# Nanobody replacements at the surface of an Arthrobacter DUF1918 protein

A tryptophan on a β-strand, with small nonpolar residues and acidic side chains nearby, marked the binding site on the target, a DUF1918 domain-containing protein from Arthrobacter.

Target sequence: MPSASTSPCRTNAPARRVRHISSIHRGDYVEARSGDHVYYRGEVRDTAPGLATLWLNDEESGMHTAVSTEDFTIWRTQR

Starting nanobody (VHH) sequence: QVQLVESGGGLVQAGGSLRLSCAASGFEDDYLLPGWYRQAPGKQRELVAAISYGGDTYYGDSVKGRFTISRGNAKNTVYLQMNSLSVEDTAVYYCAREVKERGEDTPPRQQWYWGQGTQVTVSS

Predicted starting complex, target first:
């Protein structure tokens, strides 16, 4: 299976810290963390790097949630 | 009391224009990311446009070039100018903003406020 990333195939892939929001795309699955705690997890709906913001559908609440990348670290993962 | 009031929705023919307004009152002096969202029947709510305090803007792909978000002089009012409307723009439109509570919490507590929504219906 071809892959455009450094990650191997999908099973048990770890979450990876993303330092630049511009590398996150609509449809990516991410976690927003502060320290070791995951505050939001879900599919990215939009990103606005110039606003230091991404929007995701939060799995727990079901809400379309804006996440500040100044307040949270963003981790790419799999569903 | 915190209040967001939308106005300007209605019925319009395809190719037409509408201007939505969102008046905000009761908010404290935190800088907020005001934005417009919409939800069509059977679909999830989606971001339409957002504007920062500094004036940077973001638009969803389906509205880019046709819609313009702006702030009024008093900065308590946010507008969405919608041009070249099509049937696919039919939805309830919501203004919303985030308030971050001051404190030692990490991350800051986050509260979303939503307007009541205003219906935009585009007929062909």
């Amino acid at each position: 299976m071809p892959s455009a990333s450094t990650s191997p195939c999908r099973t048990n892939a770890p979450a990876r810290r993303v330092r630049h929001i511009s590398s996150i795309h609509r449809g990516d699955y991410v976690e927003a963390r502060s320290g070791d705690h995951v505050y939001y997890r879900g599919e990215v709906r939009d990103t606005a790097p110039g606003l230091a913001t991404l929007w995701l559908n939060d799995e727990e609440s079901g809400m379309h949630t804006a996440v500040s990348t100044e307040d949270f670290t963003i981790w790419r993962t799999q569903r | 009391q915190v209040q967001l009031v939308e106005s300007g929705g209605g019925l319009v023919q395809a190719g037409g224009s509408l201007r939505l307004s969102c008046a905000a009152s009761g908010f404290e002096d935190d800088y907020l990311l005001p934005g417009w969202y919409r939800q069509a029947p059977g679909k999830q709510r989606e971001l339409v446009a957002a504007i920062s305090y500094g004036g940077d803007t973001y638009y969803g792909d389906s509205v880019k070039g046709r819609f313009t978000i702006s702030r009024g002089n008093a900065k308590n009012t946010v507008y969405l100018q919608m041009n070249s409307l099509s049937v696919e723009d039919t939805a309830v439109y919501y203004c919303a903003r985030e308030v971050k509570e001051r404190g030692e919490d990490t991350p800051p507590r986050q509260q979303w406020y939503w307007g009541q929504g205003t219906q935009v219906t585009v007929s062909s």

All structures were predicted, and every effect came from comparing computed interfaces, with nothing measured. Numbering is sequential along each chain and follows no antibody scheme.

In the starting model, binder residues L33, Y37, L47 and A50 surrounded the target's tryptophan, W55. CDR2 reached target D46, A48 and L51, while CDR3 lay across target S34, Y39, A66, D71 and F72. Each variant was compared with its parent, the best design up to that point.

## 1. Q110S

In CDR3, Q110 formed a hydrogen bond to the backbone of target A66. Computed binding went down when serine replaced it. The variant could not be placed reliably, so a loss of reach by the shorter side chain was only a possible cause.

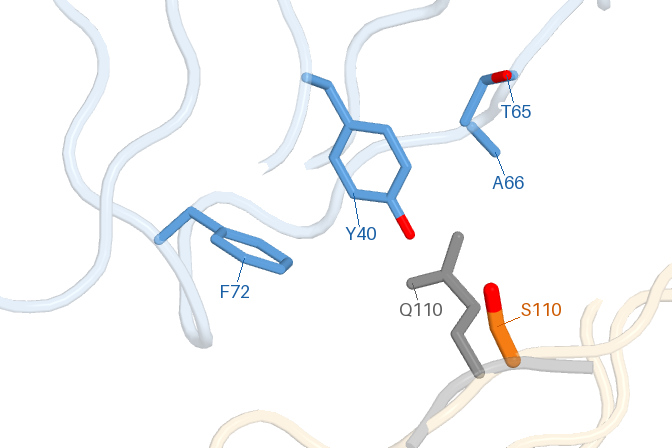
Q110S near target Y40, T65, A66 and F72, with the old side chain in gray, the new one in orange and target residues in blue. Dashes in these pictures mark polar contacts in a single prediction; a bond that most other predictions lack is treated as absent in the text.

## 2. W112E

The CDR3 tryptophan W112 rested against target A66. Its replacement by glutamate was expected to reduce affinity sharply. No dependable pose emerged, but exchanging a large ring for a negative charge apparently did not suit the surroundings in this parent.

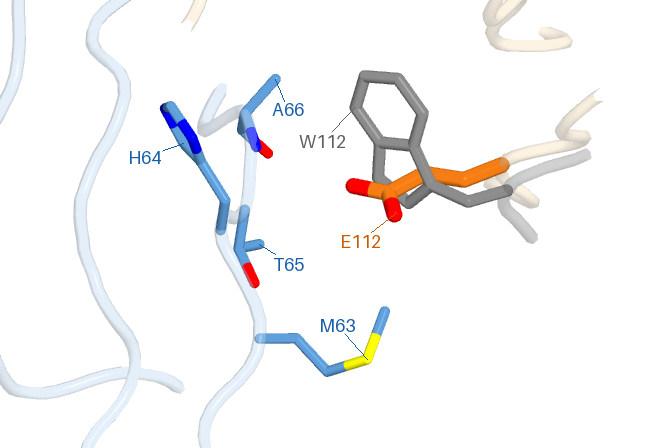
W112E laid onto the parent's pose, beside target M63, H64, T65 and A66.

## 3. P107L

P107 in CDR3 nestled against target S34, Y39 and F72. With leucine there, computed binding fell. The new side chain kept only the contact with Y39, suggesting that proline's compact ring fitted this aromatic patch better.

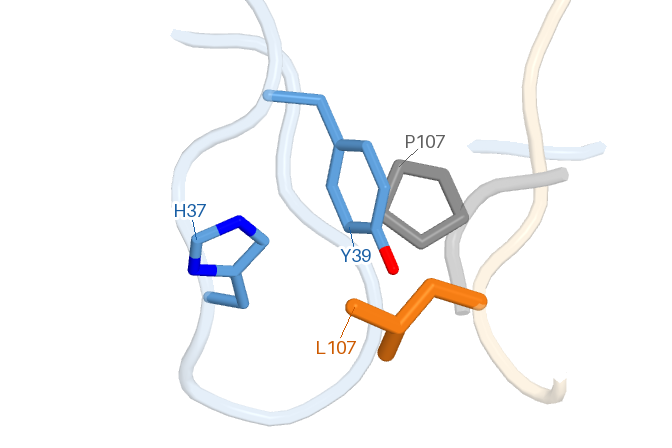
P107L with target H37 and Y39, the old binder laid onto the new pose.

## 4. P107V

The same proline, in contact with target S34, Y39 and F72, was next changed to valine. This replacement was expected to reduce affinity, and the variant's placement was uncertain. Since valine is close to proline in size, the ring's shape or its restraint on the backbone may have mattered more than bulk.

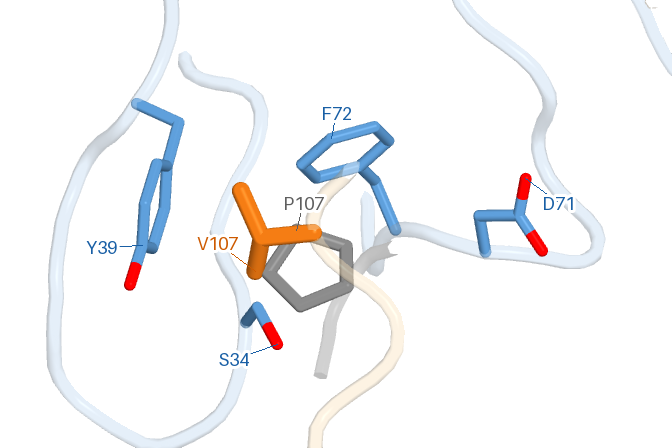
P107V among target S34, Y39, D71 and F72.

## 5. K100L

Leucine took the place of K100, a CDR3 lysine that formed a salt bridge with target D71. Computed binding dropped steeply. The model gave no trustworthy contacts, but leucine cannot pair with a carboxylate, making the lost charge a likely cause.

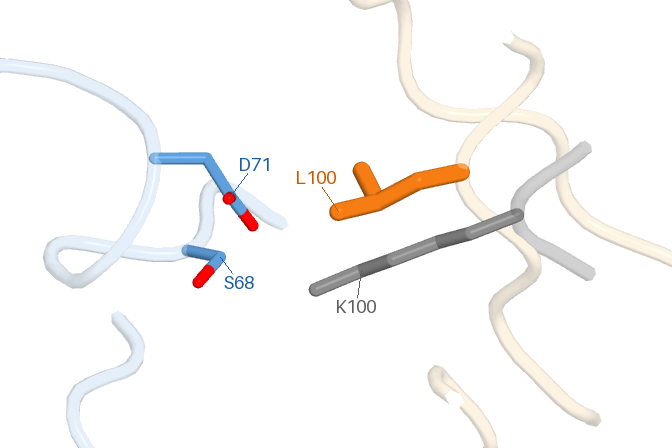
K100L beside target S68 and D71.

## 6. P108Q

P108 in CDR3 lay against target D71. Glutamine at this position lowered computed binding. It only grazed target F72, and although binder R109 gained contact with target Y40 and a hydrogen bond to the Y39 backbone, binder P107 left target S34 and Y39, and Q110 lost its bond to target A66. The proline probably held the loop in a shape that served its neighbors.

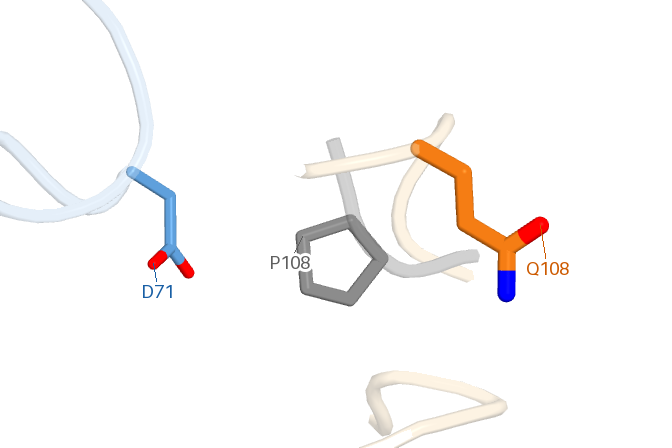
P108Q next to target D71.

## 7. Y58S

Y58 in CDR2 hydrogen-bonded to target D46 and laid its ring against D46, A48 and L51. A large reduction in affinity was expected from shortening it to serine. The pose was unresolved, though serine presumably could neither cover that surface nor carry its hydroxyl as far.

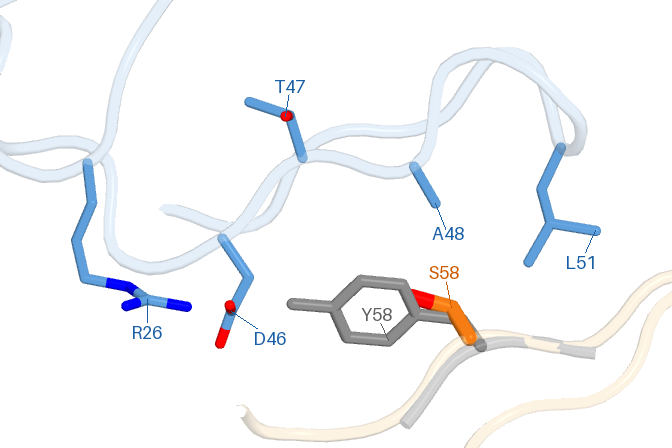
Y58S laid onto the parent's pose, with target R26, D46, T47, A48 and L51.

## 8. Q110T

Threonine was substituted for Q110, the glutamine bonded to the backbone of target A66. Computed binding went down. T110 hydrogen-bonded to target Y40 instead, which apparently did not make up for the backbone contact.

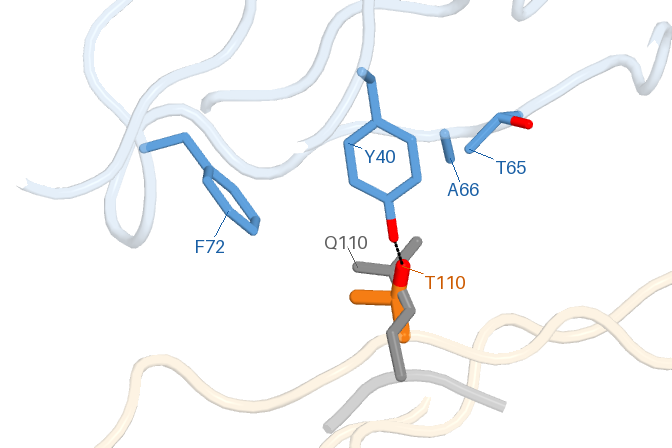
Q110T with target Y40, T65, A66 and F72.

## 9. L33Y

L33 in CDR1 made nonpolar contact with target T53 and W55. Enlarging it to tyrosine was expected to reduce affinity. Crowding beside the tryptophan was plausible, but the modelled arrangement was too uncertain to show it.

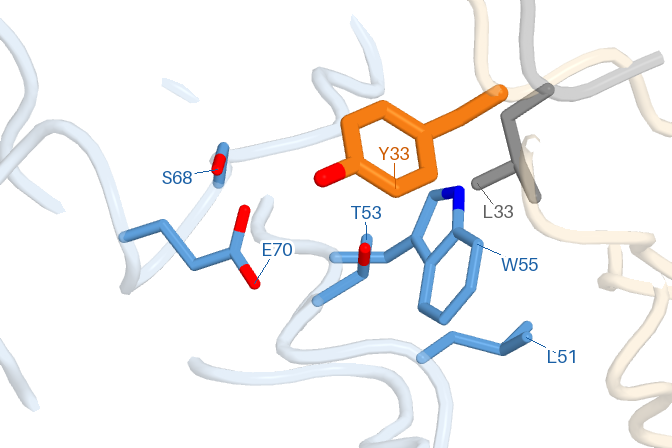
L33Y near target L51, T53, W55, S68 and E70.

## 10. S52T

S52 in CDR2 only brushed target L51. Threonine added a methyl group, and computed binding declined. With no reliable pose, the contacts did not explain the result. The starting design was still the parent.

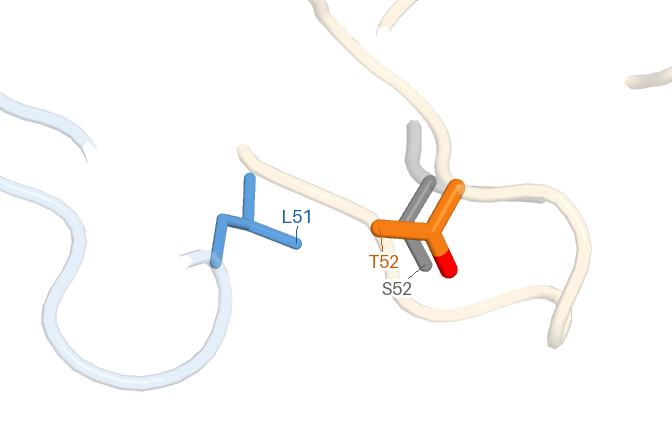
S52T beside target L51.

## 11. E98V

E98 in CDR3 had no consistent contact with the target. Computed binding went up when valine replaced it, and this variant became the parent. V98 made only glancing contact with target A66, so the gain may have come from putting a small hydrophobic group, in place of a charge, at the edge of the interface.

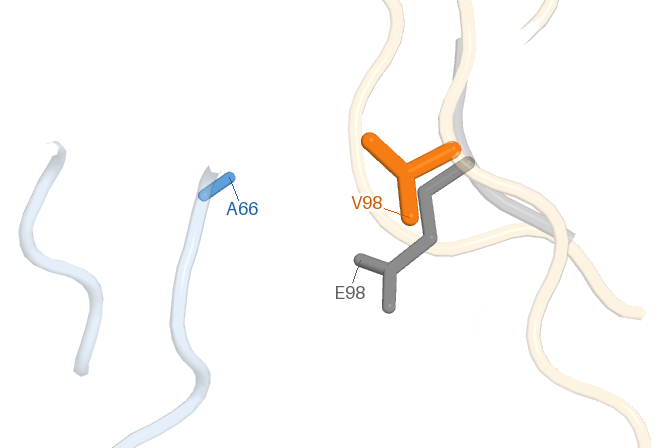
E98V next to target A66.

## 12. V98G

The new valine, lightly touching target A66, was changed to glycine. The replacement was expected to reduce affinity, so V98 stayed. G98 had no lasting target contact, and binder W112 lost its packing against target T65, although binder R45 gained a backbone hydrogen bond to target H64. Valine therefore seemed to offer more than neutrality, perhaps by supporting the base of CDR3.

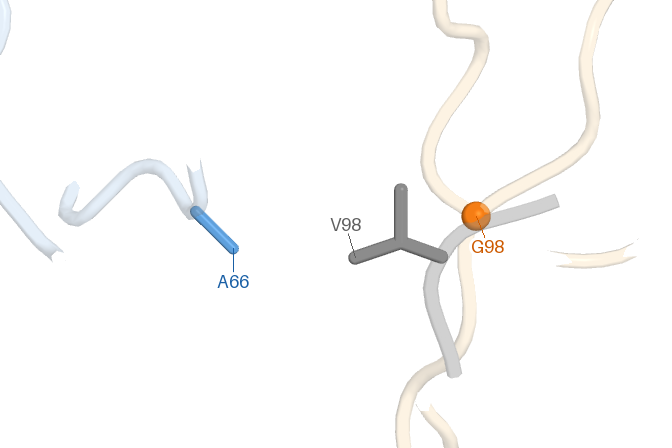
V98G next to target A66.

## 13. K100Y

Tyrosine replaced K100, the salt-bridge partner of target D71. Computed binding decreased. The ring settled against target S68, but the ion pair was gone. Together with the leucine variant, this suggested that the position needed a positive charge more than added packing.

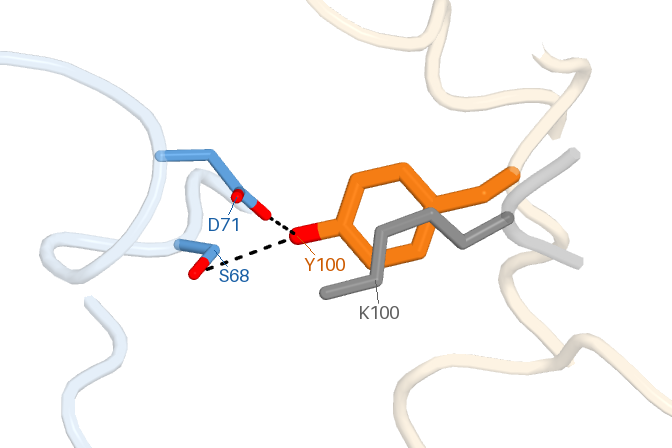
K100Y beside target S68 and D71.

## 14. W112E

In the parent carrying V98, W112 lay against target T65 and A66, and it was again replaced by glutamate. This time the replacement was expected to enhance affinity, and it was carried forward. E112 hydrogen-bonded to the backbone of target A66, and the binder's framework R45 gained a backbone hydrogen bond to the target's own R45.

The same replacement had been strongly unfavorable in variant 2, which differed only at position 98. Glutamates at both 98 and 112 may have repelled each other across the base of CDR3, whereas V98 would have left E112 free to engage the target.

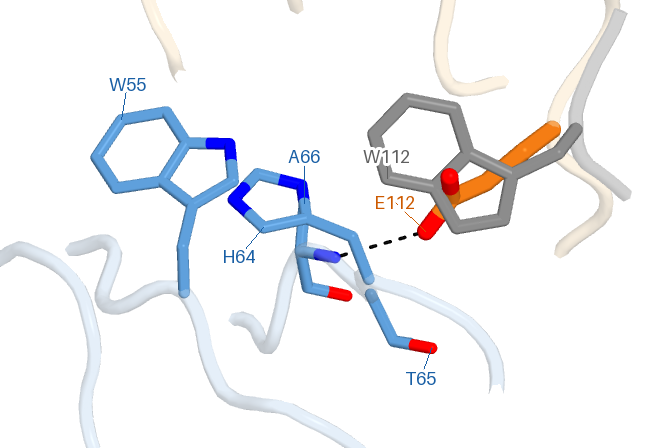
W112E with target W55, H64, T65 and A66.

## 15. Q110S

With V98 and E112 in place, Q110 still bonded to the backbone of target A66, and serine was tried again. Computed binding went down markedly. S110 kept that bond and V98 packed against target A66, but binder E112 and R45 both lost their newly gained hydrogen bonds. Serine could thus reach the backbone, though perhaps only by pulling the loop out of position.

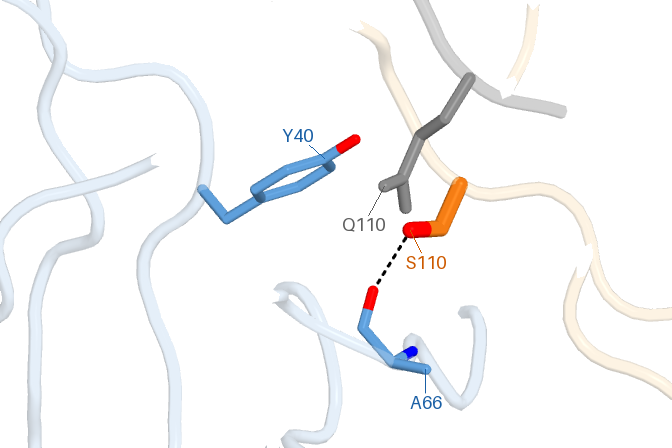
Q110S near target Y40 and A66.

## 16. T106G

T106 in CDR3 skimmed target S34 and Y39. Removing its side chain was expected to reduce affinity. G106 retained only a faint contact with Y39, while binder Q110 gained a hydrogen bond to the backbone of target S68. These small changes explained little, and extra loop flexibility may have been the cost.

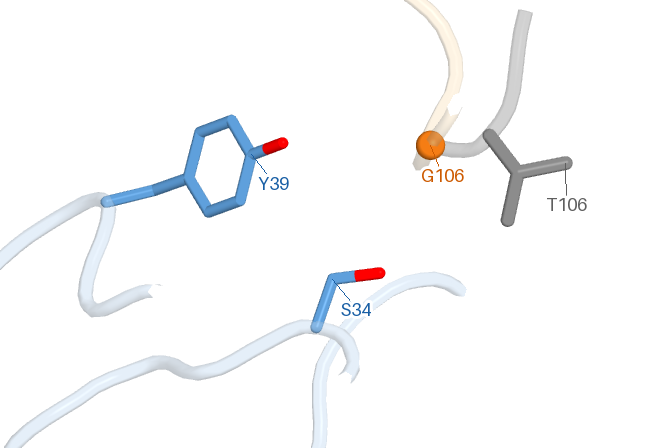
T106G beside target S34 and Y39.

## 17. Y58R

Arginine replaced Y58, which in this parent hydrogen-bonded to target R26 and D46 and covered D46, A48 and L51. The result was a large fall in computed binding. R58 formed a salt bridge with target D46, bonded to the T47 backbone and touched A48 and W55, but it also sat close to the positive target R26. The pose shifted, and binder L33 lost contact with target L51 and W55. Repulsion and lost packing probably outweighed the new ion pair.

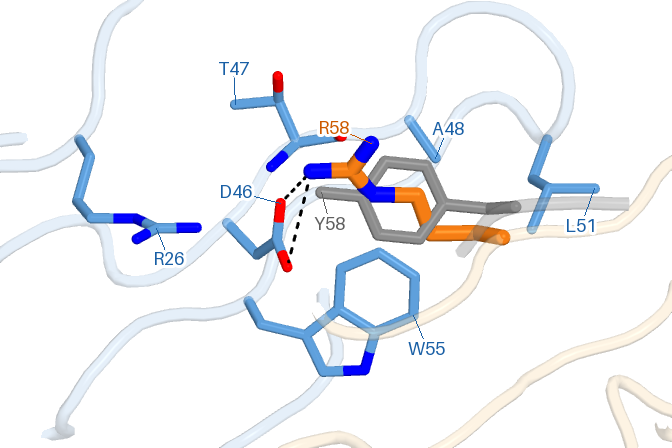
Y58R among target R26, D46, T47, A48, L51 and W55.

## 18. Q110F

Phenylalanine was placed at position 110, where glutamine bonded to the backbone of target A66. This was expected to reduce affinity greatly. The ring lay against target S68, D71 and F72 but could not form that bond. Binder K100 and E112 also lost their hydrogen bonds to target S68 and A66, respectively, and binder A50 left target W55. The bulky side chain seemed to gain local packing at the expense of the wider interface.

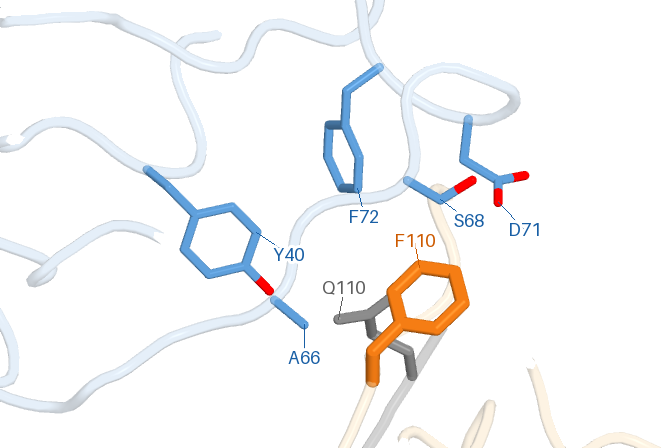
Q110F with target Y40, A66, S68, D71 and F72.

## Final design and preferences of the target

The best design was variant 14, carrying E98V and W112E. Its computed binding was far above that of the starting nanobody, and its interface was predicted with moderate confidence.

Final sequence: QVQLVESGGGLVQAGGSLRLSCAASGFEDDYLLPGWYRQAPGKQRELVAAISYGGDTYYGDSVKGRFTISRGNAKNTVYLQMNSLSVEDTAVYYCARVVKERGEDTPPRQQEYWGQGTQVTVSS

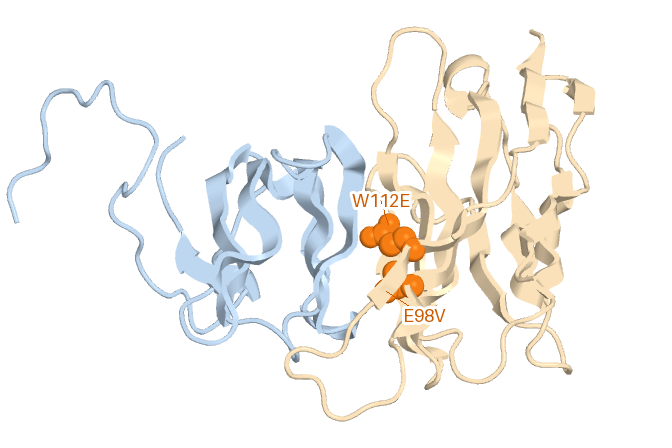
The final complex, with the target in pale blue, the binder in pale orange and the side chains from E98V and W112E as orange spheres.

The predictions favored a binder that enclosed target W55 with L33, Y37, L47 and A50, and placed a tyrosine at 58 to combine packing with hydrogen bonds to target R26 and D46. Framework Q44 and D61 added polar contacts with target R45 and R26, respectively, although no framework position was varied.

In CDR3, they favored a lysine at 100 opposite target D71, a proline at 107 against target Y39 and F72, and another proline at 108. The backbone of target A66 was best met by polar side chains of sufficient length, glutamine at 110 and glutamate at 112, with the latter favored only once valine had replaced the glutamate at 98.

The predictions disfavored acidic residues at both 98 and 112, glycine at 98 or 106, shorter or aromatic side chains at 110, serine or arginine at 58, and the larger residues tried at 33 and 52. Several variants gained contacts while computed binding went down, so a new contact appeared useful only when the surrounding interface held together.